# Mutating a minibinder against a CinA domain

A valine in one of the target's strands lay at the heart of the site, touched by both a strand and a helix of the starting 88-residue minibinder. The target was a CinA C-terminal domain-containing protein from Bacillota. All structures and binding effects here were computed, not measured.

Target sequence: MIDLCASHNLKIGSCESLTAGLFCSSLASVSGASQVLAGGLVTYMSFEKERLAHVDHEIIERFGVVSSNCAAAMAKNARKVLDCDYCVSFTGNAGPKVMESKPAGLVYCALASHHDLEVYEFNLSLERNELRLKLVDLMMDRLMNLIQKNIHQEYEDYDRKDHHDSEN

Starting binder: GRTPILRLRFGDDGLQASFSVEVSGDADRDPDLRRELEALIQEALRELRRILRKYAKPSQMEQAADALLELINEFGRRQRAIIARYQQ

The predicted pose of the binder on its target:
């Protein structure tokens, strides 16, 4: 991931609640991360999602912080705040205590790019810290897939345009 | 799961969207449950198409995303309620 992003001048950020910076830390552990990791927002308490990530209060009131809507807003807004190309978000119940009468292990994550939004719902029956690490791994894989797809699509679009222009 | 519950792409051809729903395996064991879940899926697909037609302009894409996430949340709630009735 790091080499691919560095070679394409792509920046990655995060907005992390329950993972509390584990995504950024995992990415930073790889050599060359300084060219790719823009930063992250740790929005652990509900109000920090509004203050730091500019999540609309109405989203939190209607759907809660453990929701697809909150995860989507966290990723989209943090991407703009961090001025990065890709942003990943994590919000949910790691347990054993839970919020909003929603079960432990229910987590929403999102990926946002300039042109994409992907939202994920996970139900993971794992110990608290195992769950947090597993989420980082799952979303690293999904992020890599999205980046690779977009790079491939841009290459195909450029080729098609050049071929068309050549025929004219 | 492995697939996103919602995928949106903002392209030159406008907004493209897909969503993925997991249907309980219990549907294969009860024809009435399967019929109810299939009807729910068809209702959700009609609403998806309505949202995409209503919010077709680039300036409306955030409104489209919010409406689609709301649809997915409502589908999930209704699916669970249907399944619960057949577990009595």
């Amino acid at each position: 991931m790091i080499d691919l992003c560095a070679s394409h001048n792509l920046k990655i950020g995060s907005c992390e609640s329950l993972t509390a910076g584990l995504f950024c830390s995992s990415l930073a552990s790889v050599s060359g991360a300084s060219q790719v990791l823009a930063g992250g927002l740790v929005t652990y308490m509900s109000f920090e999602k509004e203050r730091l990530a500019h999540v609309d209060h109405e989203i939190i009131e209607r759907f809660g912080v453990v929701s697809s809507n909150c995860a989507a807003a966290m990723a989209k807004n943090a991407r703009k705040v961090l001025d990065c190309d890709y942003c990943v978000s994590f919000t949910g119940n790691a347990g054993p205590k839970v919020m909003e009468s929603k079960p432990a292990g229910l987590v929403y994550c999102a990926l946002a790019s300039h042109h994409d939004l992907e939202v994920y719902e996970f139900n993971l029956s794992l110990e608290r810290n195992e769950l947090r690490l597993k989420l980082v791994d799952l979303m690293m894989d999904r992020l890599m897939n999205l980046i690779q797809k977009n790079i491939h699509q841009e290459y195909e679009d450029y080729d098609r345009k050049d071929h068309h222009d050549s025929e004219n | 799961g492995r697939t996103p519950i919602l995928r949106l792409r903002f392209g030159d051809d406008g907004l493209q969207a897909s969503f993925s729903v997991e249907v309980s395996g219990d549907a294969d064991r009860d024809p009435d449950l399967r019929r109810e879940l299939e009807a729910l899926i068809q209702e959700a697909l009609r609403e998806l198409r309505r949202i995409l037609r209503k919010y077709a302009k680039p300036s409306q894409m955030e409104q489209a995303a919010d409406a689609l996430l709301e649809l997915i949340n409502e589908f999930g709630r209704r699916q669970r309620a249907i399944i619960a009735r057949y577990q009595q």

The binder's first strand formed backbone hydrogen bonds with that valine, V119, and with target H115, L117 and E121. Its second helix lay against target F63, S68 and N69. Each round mutated the current lead, the best design so far.

## Round 1: S24E and Q42E

With S24E in the second strand and Q42E in the first helix, predicted affinity rose sharply. Neither position steadily touched the target before or after, so direct contacts did not explain the gain. The pose shifted, adding a hydrogen bond from binder L69's backbone to target S68. This became the current lead.

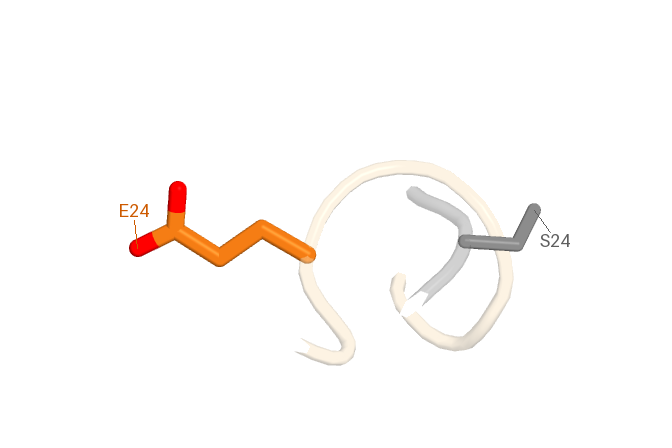
S24E, with the old side chain gray and the new orange; target residues, blue in close-ups, were too distant to draw. Only one of the repeated predictions is pictured each time, with dashes for its possible hydrogen bonds; the text goes by what most predictions agree on, which may be fewer bonds.

## Round 2: F19M and R80Q

F19M and R80Q were predicted to weaken binding greatly. In the second helix, R80 had rested against target P103 and L106 and formed a salt bridge with E121. The shorter, neutral glutamine kept none of this, a likely cause, while position 19 made no lasting contact.

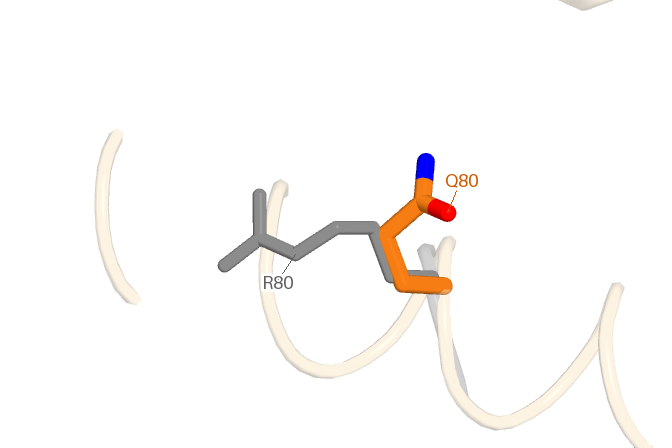
R80Q, with no target residue near enough to show.

## Round 3: L8V and F19W

Predicted affinity fell steeply with L8V and F19W. Valine preserved the first strand's backbone bond to target L117 but lost leucine's packing there, perhaps for lack of reach. W19 found no stable partner, though its bulk may have contributed to the shifted pose.

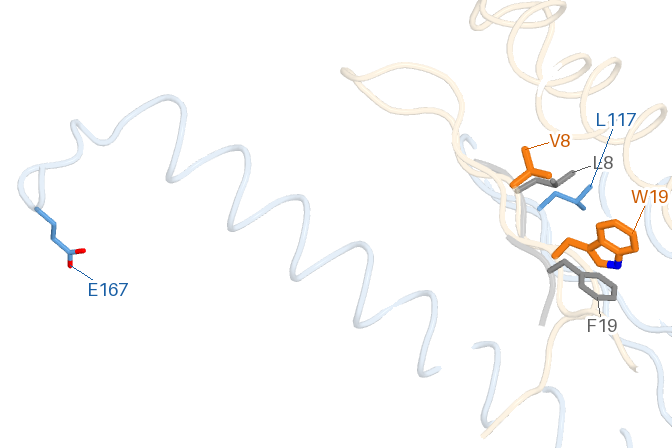
L8V and F19W with target L117 and E167.

## Round 4: E24S and I72M

E24S and I72M made the design much less likely to bind, by the model. Methionine lost isoleucine's contact with target S68, and the pose moved. Position 24 stayed off the interface, but reverting it may also have mattered.

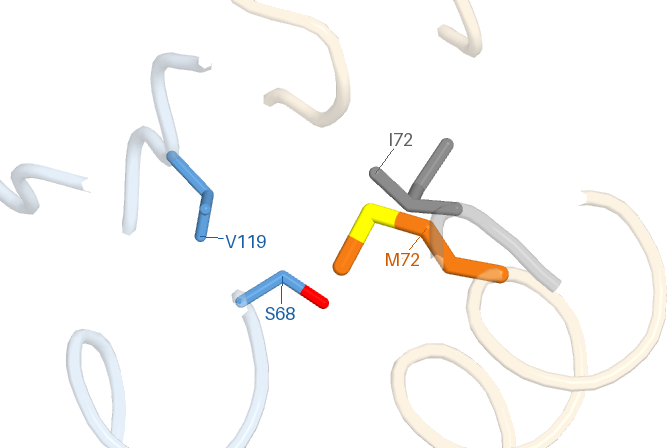
I72M with target S68 and V119.

## Round 5: Q16E and I41Y

Q16E and I41Y left predicted affinity about the same. Neither position, in the second strand and first helix respectively, engaged the target steadily in either form. The current lead stayed.

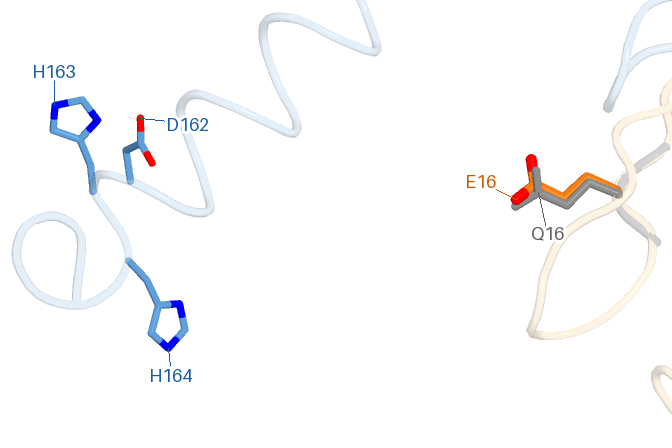
Q16E with target D162, H163 and H164.

## Round 6: I72S and G76R

I72S and G76R were expected to reduce affinity considerably. Arginine formed a salt bridge with target E121, which glycine had only grazed. However, the small serine lost contact with target S68, and binder L69 left target A72, suggesting a less snugly seated helix.

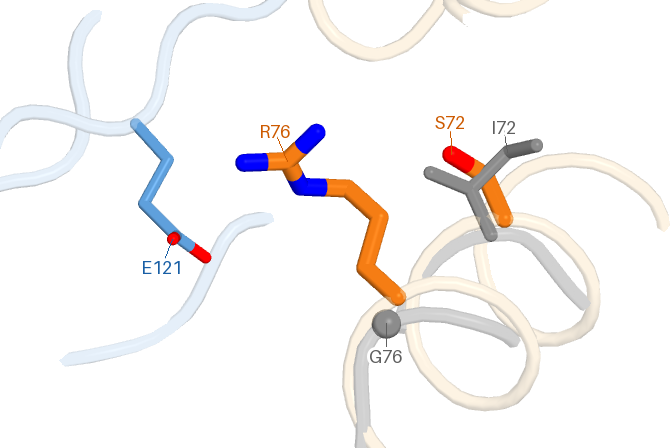
G76R and I72S with target E121.

## Round 7: L6V and N73L

Predicted affinity was much lower with L6V and N73L. V6 retained the backbone bond to target V119. Leucine at 73 touched target F63 and N69 but, lacking asparagine's amide, gave up the hydrogen bonds to S68 and N69, plausibly the costlier change.

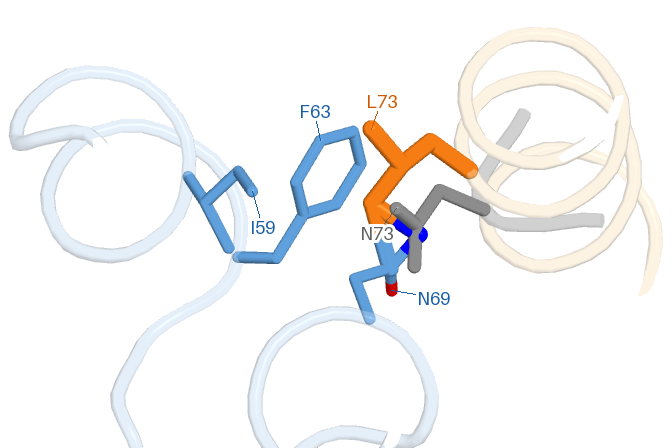
N73L with target I59, F63 and N69.

## Round 8: L8R and L69E

By the model, L8R and L69E left the design far less likely to bind. L8 had lain against target L117, and L69 against target S68, N69 and A72. Burying charges there was probably unfavorable, but the variant could not be placed reliably.

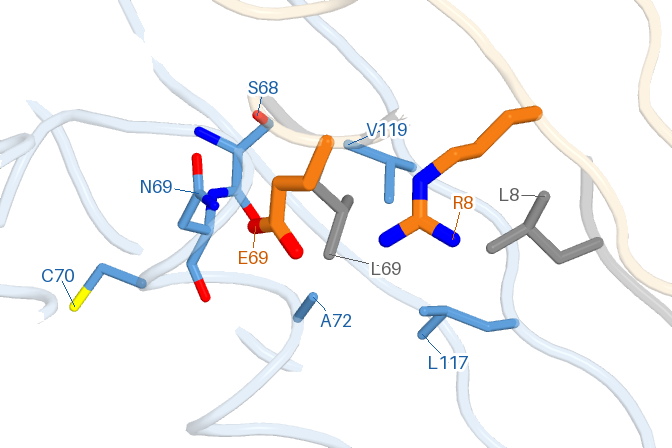
L69E and L8R overlaid on the earlier pose, with target S68, N69, A72, L117 and V119.

## Round 9: I41K and L69Y

I41K and L69Y were predicted to weaken binding markedly. Tyrosine reached target L117 but lost leucine's packing and backbone bond with S68, so its ring may have been too bulky. Position 41 remained away from the interface.

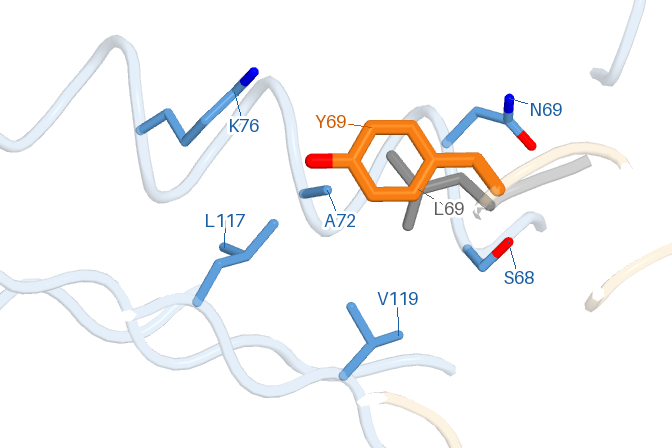
L69Y with target S68, N69, A72 and L117.

## Round 10: E70F and F75H

Predicted affinity rose with E70F and F75H, both in the second helix. Phenylalanine gave up a salt bridge to target R62 but stayed against F63, where an aromatic partner may fit better. Position 75 had no steady contact, and neither mutation was tried alone. Elsewhere, binder T3 met target F122, and binder P4 gained a backbone bond with target E121. This became the current lead.

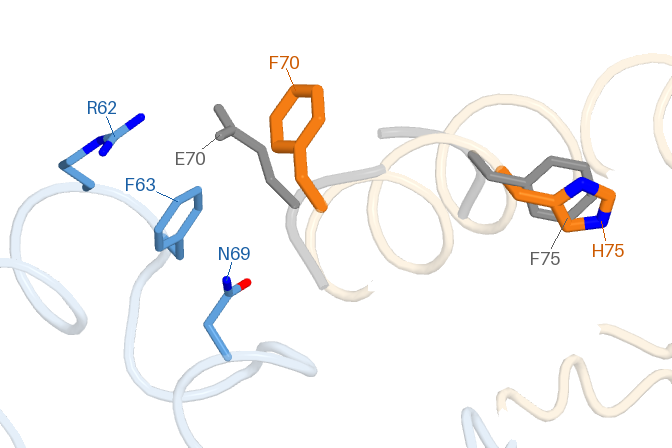
E70F and F75H with target R62, F63 and N69.

## Round 11: R9E and F70E

R9E and F70E were expected to reduce affinity. R9 had made a salt bridge with target D116 and a hydrogen bond with N150; glutamate instead set a negative charge beside D116, probably repelling it. E70 regained its bridge to target R62, but this reversion may have shared the blame.

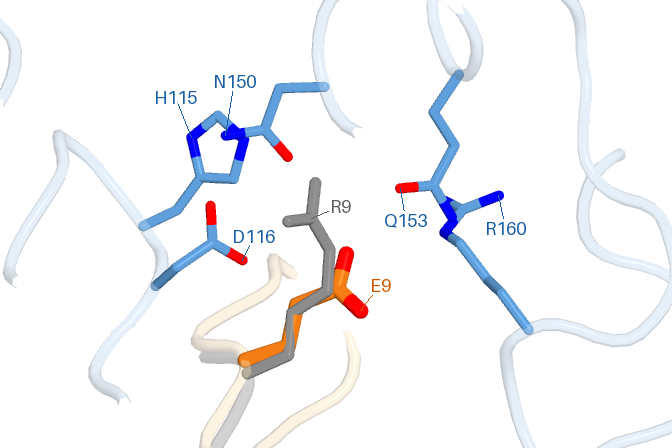
R9E with target H115, D116 and N150.

## Round 12: R2K and R7K

With R2K and R7K, predicted affinity fell sharply. K7 still touched target E118 but lost arginine's salt bridge and sat near the positive target K149. Position 2 only brushed the target either way. The pose shifted, undoing the T3 and P4 contacts from round 10.

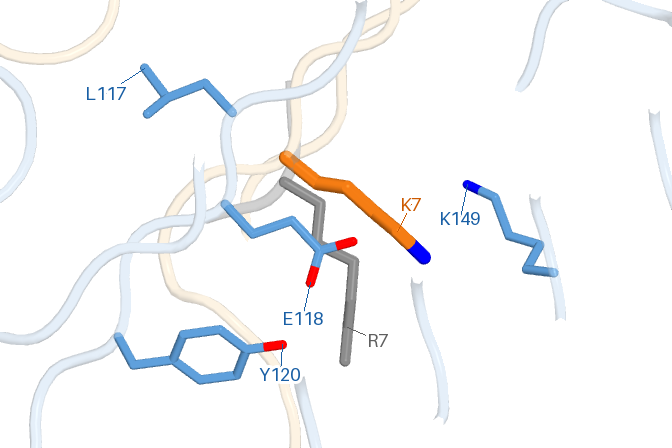
R7K with target L117, E118, Y120 and K149.

## Round 13: L69S and N73T

L69S and N73T made binding far less likely, by the model. No dependable pose emerged. Serine was presumably too small and polar to replace leucine against target A72 and V119, and threonine may have missed asparagine's hydrogen bonds.

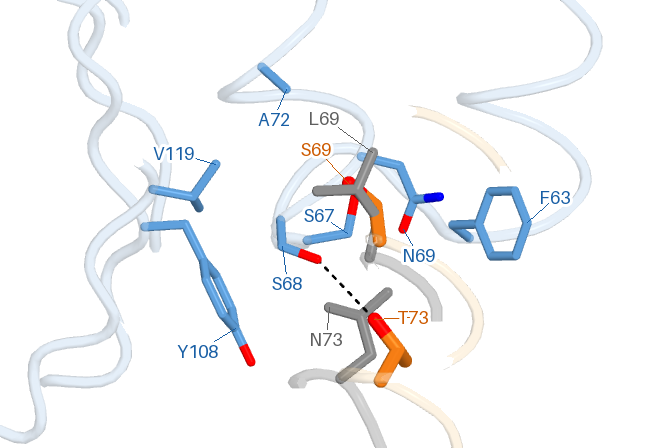
L69S and N73T with target S68, N69, A72 and V119.

## Round 14: R2E and R80M

Predicted affinity was far lower with R2E and R80M. Position 2 remained peripheral, and the pose moved. Like glutamine earlier, methionine lost target P103, L106 and E121, suggesting that a long side chain without positive charge was insufficient.

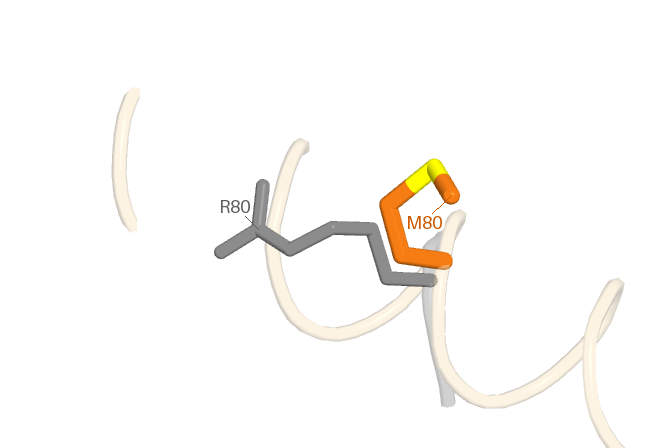
R80M, with no target residue within drawing range.

## Round 15: R2K and F10H

R2K and F10H were predicted to weaken binding substantially. Histidine kept the backbone pairing with target H115 and added packing, so local contacts explained little. As in every round that replaced R2, the pose shifted and binder P4 lost target E121.

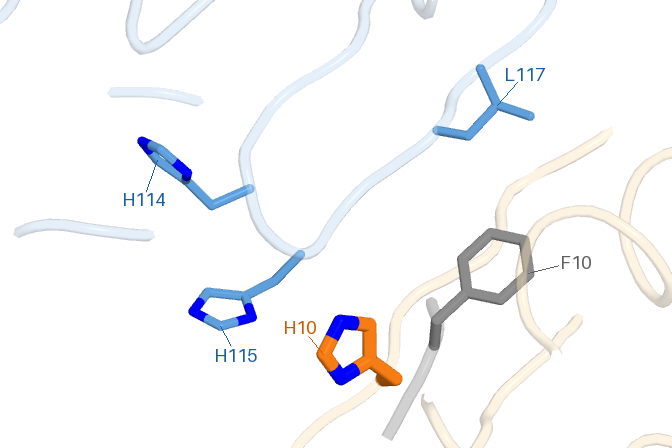
F10H with target H114, H115 and L117.

## Round 16: E22W and L69N

E22W and L69N were expected to reduce affinity severely. Tryptophan removed the second-strand charge that had paired with target R142, and asparagine put a polar group in leucine's place. Either could have mattered; the pose was too uncertain to interpret.

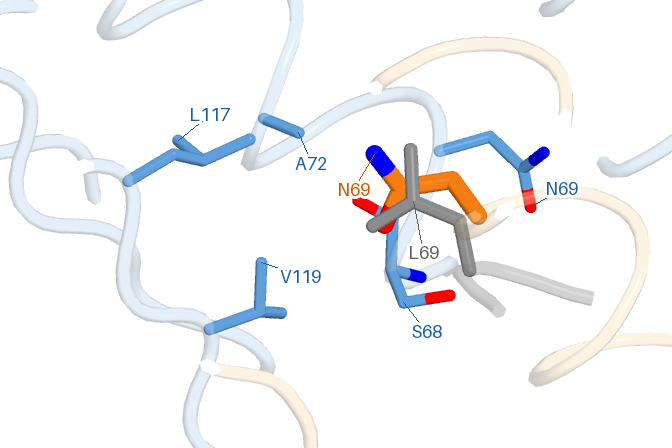
L69N with target S68, N69, A72 and V119.

## Round 17: P4Q and L8F

Predicted affinity was essentially unchanged by P4Q and L8F. Both kept their backbone bonds, and glutamine added a hydrogen bond to target E121. Phenylalanine, unlike valine, maintained packing against target L117, suggesting room for a larger hydrophobic residue. Neither was carried forward.

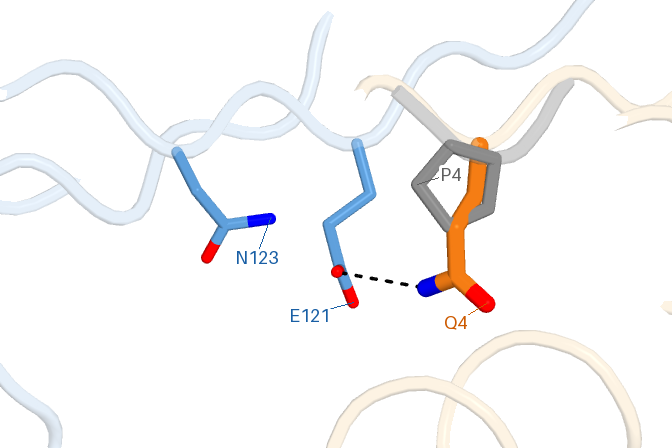
P4Q with target E121 and N123.

## Round 18: I72N and N73H

Predicted affinity fell with I72N and N73H. N72 traded contact with target V119 for a hydrogen bond to S68, while H73 touched target F63 but lost the bonds to S68 and N69. Binder L69 also lost those two residues, so the new contacts apparently did not compensate.

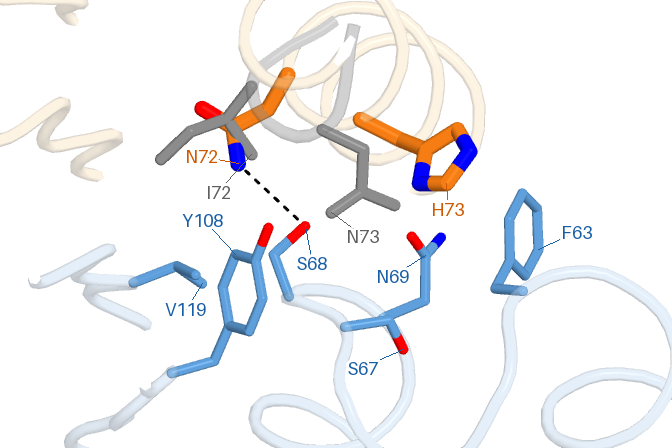
N73H and I72N with target F63, S68, N69 and V119.

## The final design

The round 10 design was best overall, carrying S24E, Q42E, E70F and F75H. Its predicted affinity was far higher than the starting binder's, and its interface was modelled with confidence.

Final binder: GRTPILRLRFGDDGLQASFSVEVEGDADRDPDLRRELEALIEEALRELRRILRKYAKPSQMEQAADALLFLINEHGRRQRAIIARYQQ

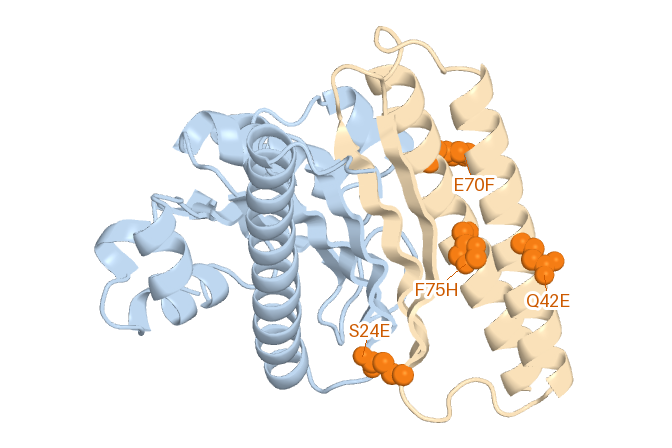
The final complex, with the target pale blue, the binder pale orange and mutated side chains as orange spheres.

## What this target wants from a binder

Because mutations came in pairs, preferences at single positions remained inferences. The predictions favored a binder strand paired along target H115 to E121, with a sizeable hydrophobic residue at 8 against target L117 and arginines at 7 and 9 facing target E118 and D116.

On the binder's helix, they favored leucine at 69 and isoleucine at 72 around target V119, asparagine at 73 bonding to target S68 and N69, arginine at 80 reaching target E121, and possibly phenylalanine at 70 beside target F63. They also supported keeping binder R2, E22 and the E24 and E42 pair.

The predictions disfavored polar or bulky replacements at 69, valine or a charge at 8, an acid facing target D116, and losing the amide at 73 or the positive charge at 80.